Q: The target is a bacterial PaaI family thioesterase: MSDELLREITSRLPNESNIDIPPRVFVDMEGEYIEYIEGKSLTARFPVKERYQNPLRAMQGGMIVAAMDNTFGPLSYMVAPPSVTTHIDATYIRPVTARDRFIDVTATVVEITKNMLHMRAEVRNPKGELVAISQLINYFVKPS

The starting design is a 64-residue minibinder: SRQRRYVKMAEAMTRNLLKHYGGTEPGEILEEYVELIANSPDYKEIFKDFFGYVFRLRLELRLR

Computed backbone of the complex, before any changes:
Amino acid sequence: MSDELLREITSRLPNESNIDIPPRVFVDMEGEYIEYIEGKSLTARFPVKERYQNPLRAMQGGMIVAAMDNTFGPLSYMVAPPSVTTHIDATYIRPVTARDRFIDVTATVVEITKNMLHMRAEVRNPKGELVAISQLINYFVKPS
Amino acid sequence: SRQRRYVKMAEAMTRNLLKHYGGTEPGEILEEYVELIANSPDYKEIFKDFFGYVFRLRLELRLR
Repeated sequence: MSDELLREITSRLPNESNIDIPPRVFVDMEGEYIEYIEGKSLTARFPVKERYQNPLRAMQGGMIVAAMDNTFGPLSYMVAPPSVTTHIDATYIRPVTARDRFIDVTATVVEITKNMLHMRAEVRNPKGELVAISQLINYFVKPS
Repeated sequence: SRQRRYVKMAEAMTRNLLKHYGGTEPGEILEEYVELIANSPDYKEIFKDFFGYVFRLRLELRLR
């Protein structure tokens, strides 16, 4: 049953695609969803990978932003119509090293207005210490 | 359970797209994905494929 249904779904997918599957960063980072509070927040866990480290052996800040963005994206898909990100910031608070083993990103809906979705994120290490924070703004596409 | 979490996420993403794709083949595919995620031990892998499809459909809405 499941194998046959999966094959049927796959055969009905569009053959023409000029767009790589966007989850490649999430998949490469081996992200896992560990908590979802309907309409409000999503927590994703990302292992700390050695190849994401800067020369000082701390997780590169751009990779922390990638983890945050890959948590904001799915949350926006669950709470809002199609939108595009127009702003994402990051404030780094503590370094992440391989000893941390993973980080948890919690993205939260702050407000949905007529034209915009406002979200924030907090990134924590396994000890629960704050590693980074972020605010993100999405603008809705084609309001009519 | 973890599988229920993935099902809830898939249901939420699907509900938002059915406003645009309800009664169409893409809408049917979305609903079939949700059922497959709910009933398969490989739900995480199936969810990755589902998420890619959702991304594609949301991109198509931007281009309309």

Where do they meet?

A: Binder helix 1 lies along the target's strand around Y33 and reaches its helix at Y77 and M78. Helix 2 meets the target's N-terminal region, and helix 3 runs past its P23, Y77 and P82. All structures and binding effects here come from prediction, not from laboratory measurement. Each design is compared with the reference, the best one so far.

Q: What does R to Q at position 5 do?

A: Predicted affinity is much higher, and this design becomes the reference. In helix 1, glutamine still rests against target I34 and E35, but hydrogen-bonds to the backbone of Y36 instead of Y33 and I34. Binder K8 also gains a bond to target Y36, so the shorter side chain may seat the helix better along the strand.

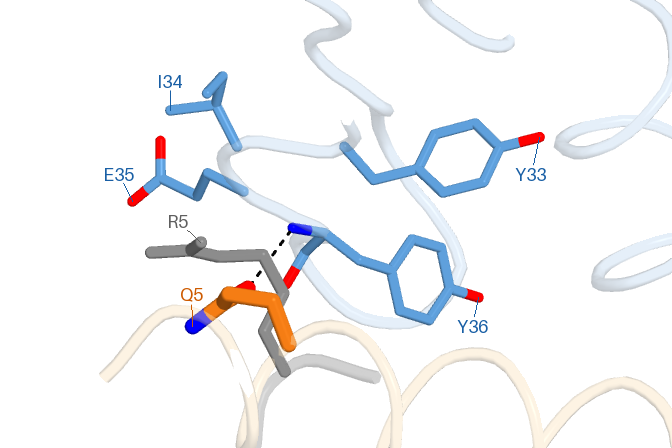
R to Q at position 5, with the old side chain gray, the new one orange and target Y33 to Y36 blue. Dashes in these pictures mark polar contacts in a single prediction; the discussion ignores those that don't recur across predictions.

Q: What about K to N at position 48 with F to Y at position 51?

A: The pair raises predicted affinity, and both join the reference. In helix 3, N48 touches target P23 as well as V27, while Y51 keeps the ring contacts with target P23, P74 and Y77. Prolines often pack well against aromatic rings, but neither mutation can be credited alone.

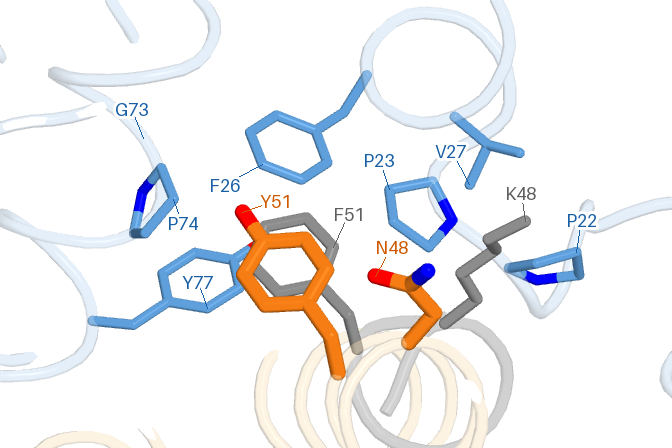
K to N at position 48 and F to Y at position 51, near target P23, V27, P74 and Y77.

Q: And Y to L at position 6?

A: Predicted affinity is lower. Leucine in helix 1 still touches target Y33 but has no hydroxyl to bond with its backbone, which probably accounts for the loss.

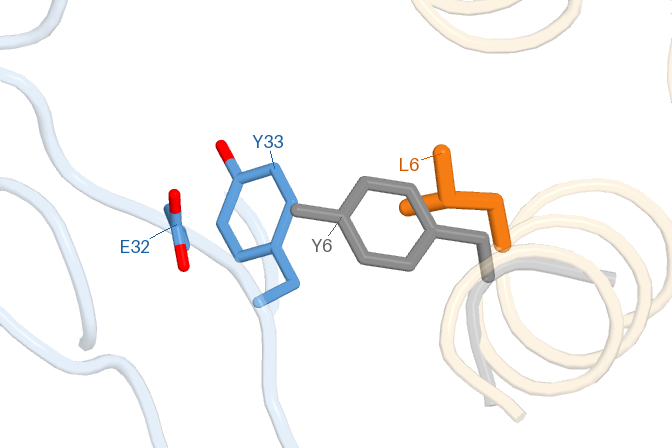
Y to L at position 6, beside target E32 and Y33.

Q: How does R to M at position 62 fare?

A: Predicted affinity is about the same, so the reference stands. Either side chain, late in helix 3, lies against target P82 and V141, suggesting that this contact needs no charge.

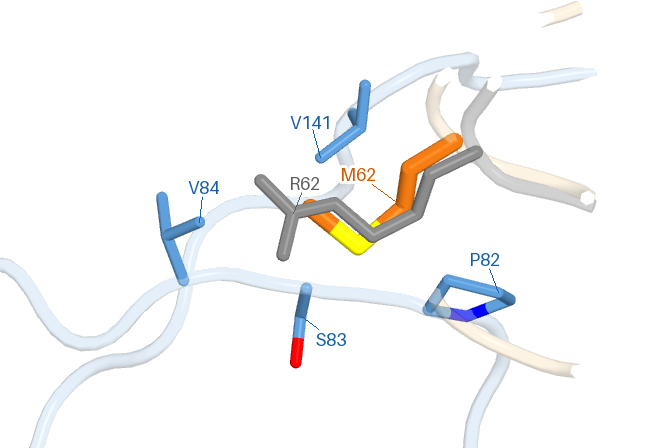
R to M at position 62, near target P82 and V141.

Q: And L to Y at position 57 with R to L at position 62?

A: There is little change in predicted affinity, and neither is kept. Binder L62 preserves the contacts with target P82 and V141. Binder Y57 newly reaches target L13 and P14, without evident benefit.

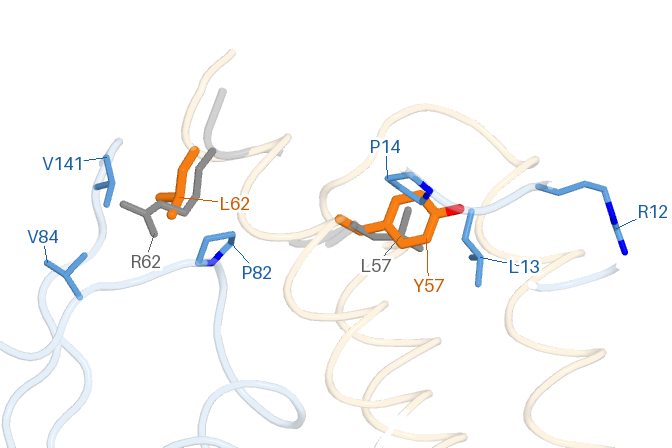
L to Y at position 57 and R to L at position 62, with target L13, P14, P82 and V141.

Q: What of E to Q at position 25, D to P at position 49 and R to E at position 58?

A: Together they lower predicted affinity. Binder Q25 loses the salt bridge to target R12. Binder E58 still touches target Y77 and P82, but cannot donate arginine's hydrogen bonds to the backbone of A80 and P81. Proline, hardly in contact with the target, may also strain helix 3. Any of these could contribute.

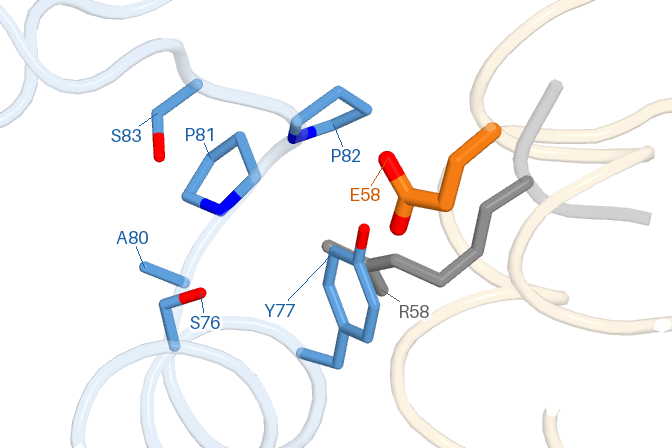
R to E at position 58, among target Y77, A80, P81 and P82.

Q: What happens with A to V at position 12?

A: Predicted affinity drops. Alanine in helix 1 fits against target Y36 and M78, whereas valine retains only M78. A branched side chain may be too bulky here, and it also suits a helix less well.

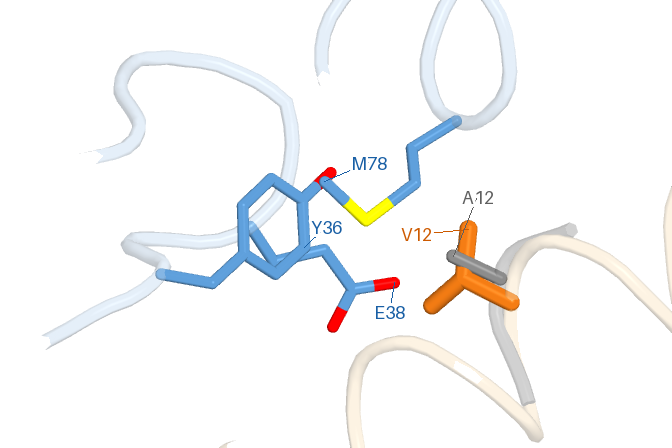
A to V at position 12, near target Y36 and M78.

Q: And R to L at position 15 with E to I at position 45?

A: This design has lower predicted affinity. Leucine gives up helix 1's salt bridge to target E38, while position 45 makes no lasting target contact either way. The bridge is the likelier cause, though it is not isolated.

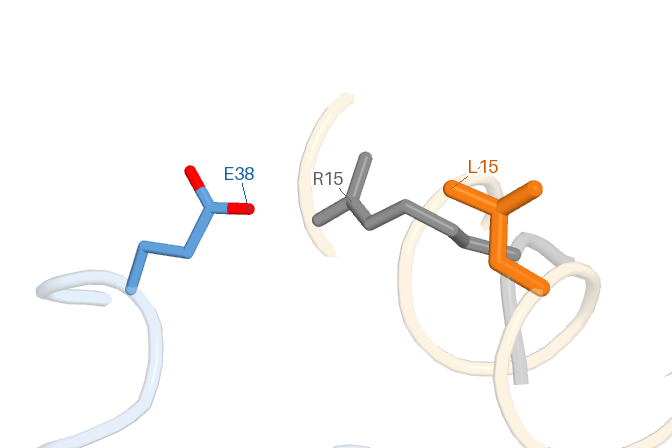
R to L at position 15, with target E38.

Q: What does N to D at position 48 do?

A: It lowers predicted affinity. Aspartate touches target P22 in place of P23 and V27, and binder Y51 loses target P23 too. Since the size hardly changes, negative charge may be unwelcome beside this nonpolar patch.

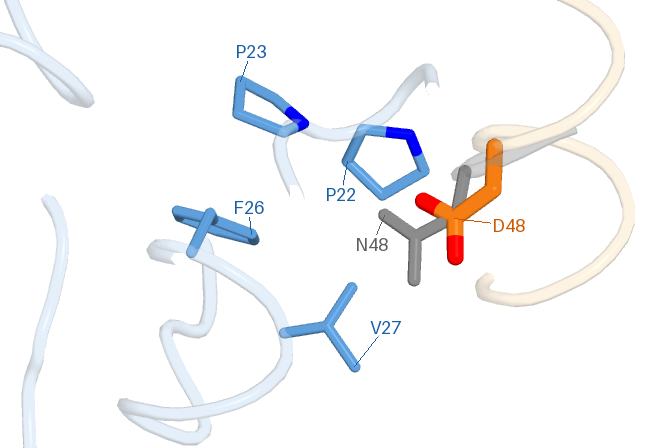
N to D at position 48, near target P22, P23 and V27.

Q: How about R to I at position 2?

A: Predicted affinity holds roughly level, and the reference keeps arginine. Isoleucine still lies against target E32 and I34, so the lost salt bridge to E32 appears dispensable at this tip of helix 1.

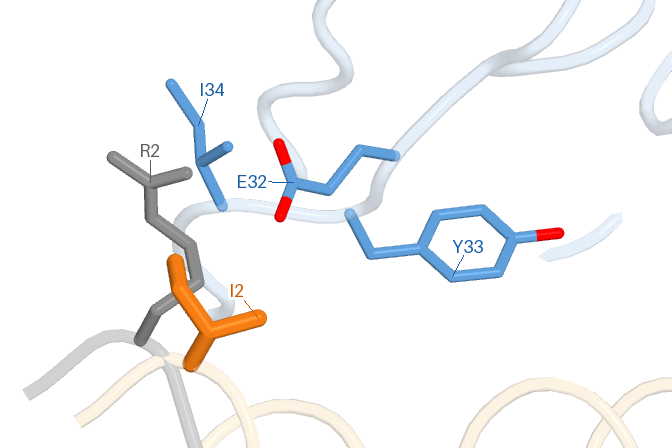
R to I at position 2, beside target E32 and I34.

Q: And A to F at position 12, N to M at position 48 and R to T at position 62?

A: Predicted affinity comes out lower. Binder F12 adds target E38, M48 adds target F26 and Y33, and T62 keeps the same partners. However, helix 2 loses contacts with target I9 and R12. The added bulk may shift the binder, though no single mutation can be blamed.

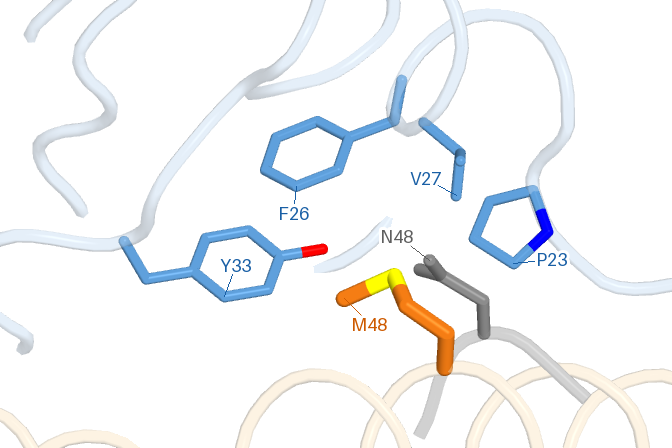
N to M at position 48, among target P23, F26, V27 and Y33.

Q: What about K to Y at position 44, Y to V at position 51 and R to L at position 56?

A: The result is lower predicted affinity. These helix 3 mutations respectively remove a salt bridge to target E32, contact with target P74 and a hydrogen bond to the backbone of target P14. Their effects cannot be separated.

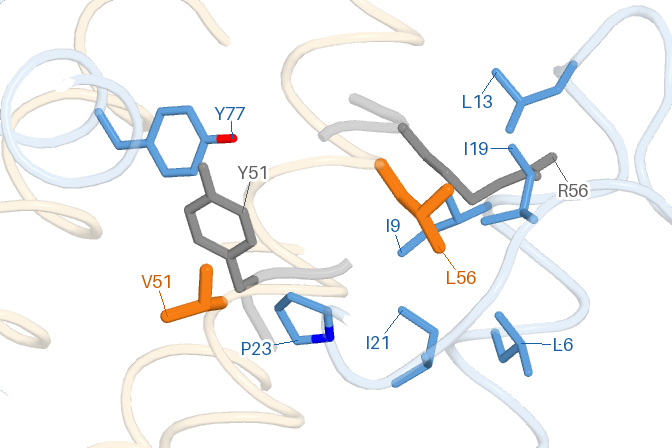
Y to V at position 51 and R to L at position 56, near target I19, I21, P23 and Y77.

Q: And M to Y at position 13, N to E at position 48 and L to K at position 61?

A: Predicted affinity is far lower. Binder Y13 keeps methionine's partners, target P74, Y77 and M78, so its contacts explain little. Binder E48 loses target P23, as aspartate does, and K61 loses target P82. Placing charges at these nonpolar contacts plausibly contributes.

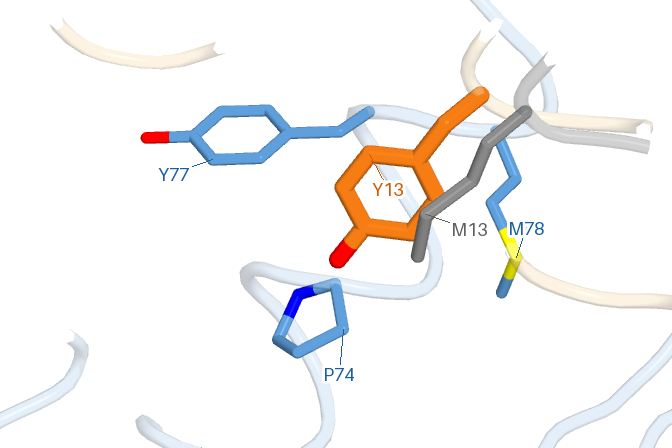
M to Y at position 13, against target P74, Y77 and M78.

Q: What follows from F to D at position 47, Y to V at position 51 and R to P at position 56?

A: Predicted affinity falls sharply. The binder cannot be placed reliably, so its new contacts are unknown. In the reference, F47 meets target Y33, and Y51 meets target P23, P74 and Y77. Removing both rings while putting proline into helix 3 may undo that face.

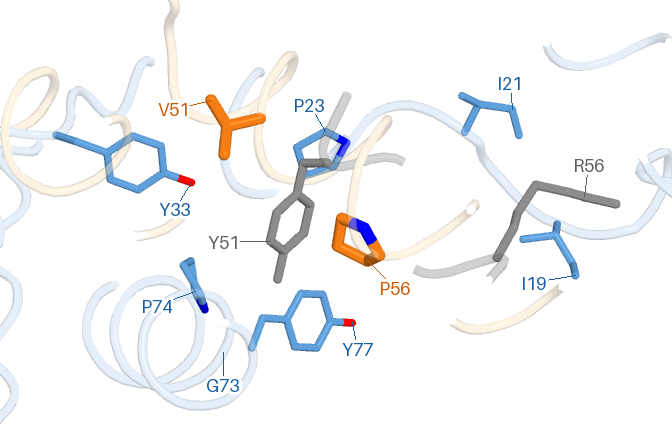
Y to V at position 51 and R to P at position 56, overlaid on the reference pose near target I21, P23 and Y77.

Q: And M to I at position 9, N to E at position 16 and Y to F at position 33?

A: This design is much lower in predicted affinity, and its placement is uncertain. In the reference, M9 nestles among target Y33, Y36, L42 and M78, N16 bonds to the target backbone at Y77 and M78, and binder Y33 touches target I9. Isoleucine's branching or the loss of asparagine's hydrogen-bond donor could matter, but that is conjecture.

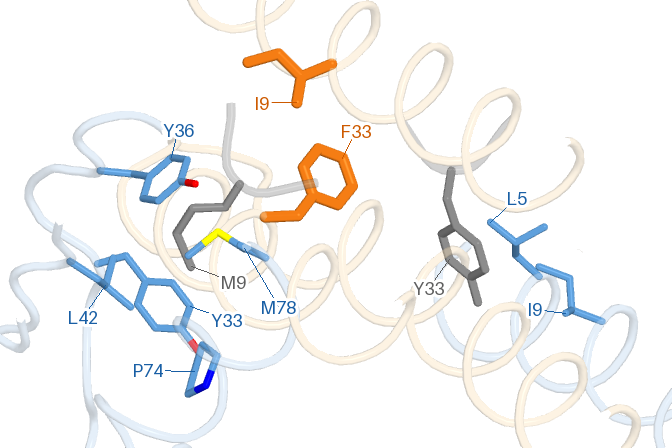
M to I at position 9 and Y to F at position 33, overlaid on the reference pose near target I9, Y36, L42 and M78.

Q: What about F to A at position 55, R to M at position 62 and R to Q at position 64?

A: Predicted affinity is higher, making this the reference. Binder A55 keeps target Y77 but leaves I19, M62 retains target P82 and V141, and Q64 preserves a backbone bond to target K142. Binder Y53 and R56 now reach target D20, perhaps because the smaller alanine lets helix 3 settle differently. M62 alone changes little, but the gain cannot be assigned to one mutation.

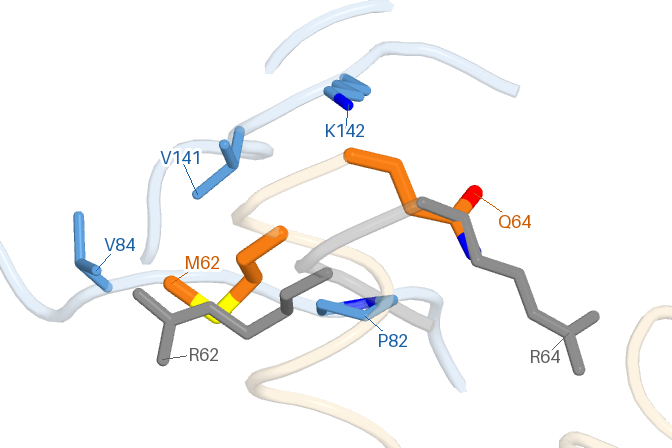
R to M at position 62 and R to Q at position 64, near target P82, V141 and K142.

Q: Which design is best overall?

A: The one carrying Q5, N48, Y51, A55, M62 and Q64. Its interface is modelled confidently, and its predicted affinity is far higher than the starting design's. Its sequence is: SRQRQYVKMAEAMTRNLLKHYGGTEPGEILEEYVELIANSPDYKEIFNDFYGYVARLRLELMLQ

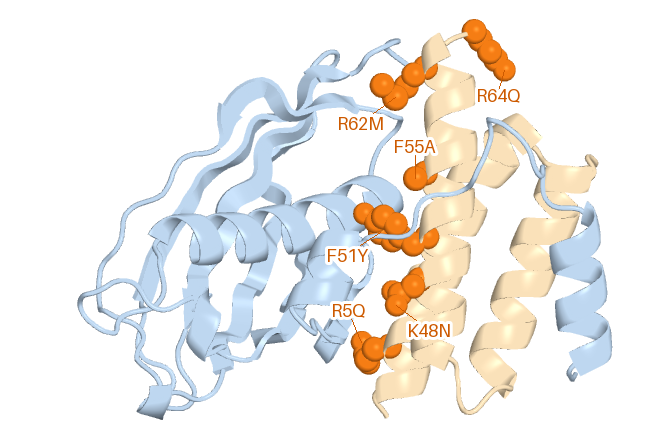
The final complex, with the target pale blue, the binder pale orange and the mutated side chains as orange spheres.

Q: What does this target want from a binder?

A: The predictions favor nonpolar packing around target Y33, P74, Y77 and M78, bordered by hydrogen bonds to the target's backbone. On binder helix 1, single mutations support glutamine at 5, tyrosine at 6 and a small alanine at 12. Combined mutations suggest keeping methionines at 9 and 13, arginine at 15 and asparagine at 16.

On helix 3, they favor neutral asparagine at 48 and, less certainly, aromatic rings at 47 and 51, a small residue at 55, arginine at 58 and leucine at 61. Binder positions 2 and 62 tolerate nonpolar replacements. The predictions argue against bulk at 12, acidic side chains at 48 and, tentatively, proline within helix 3.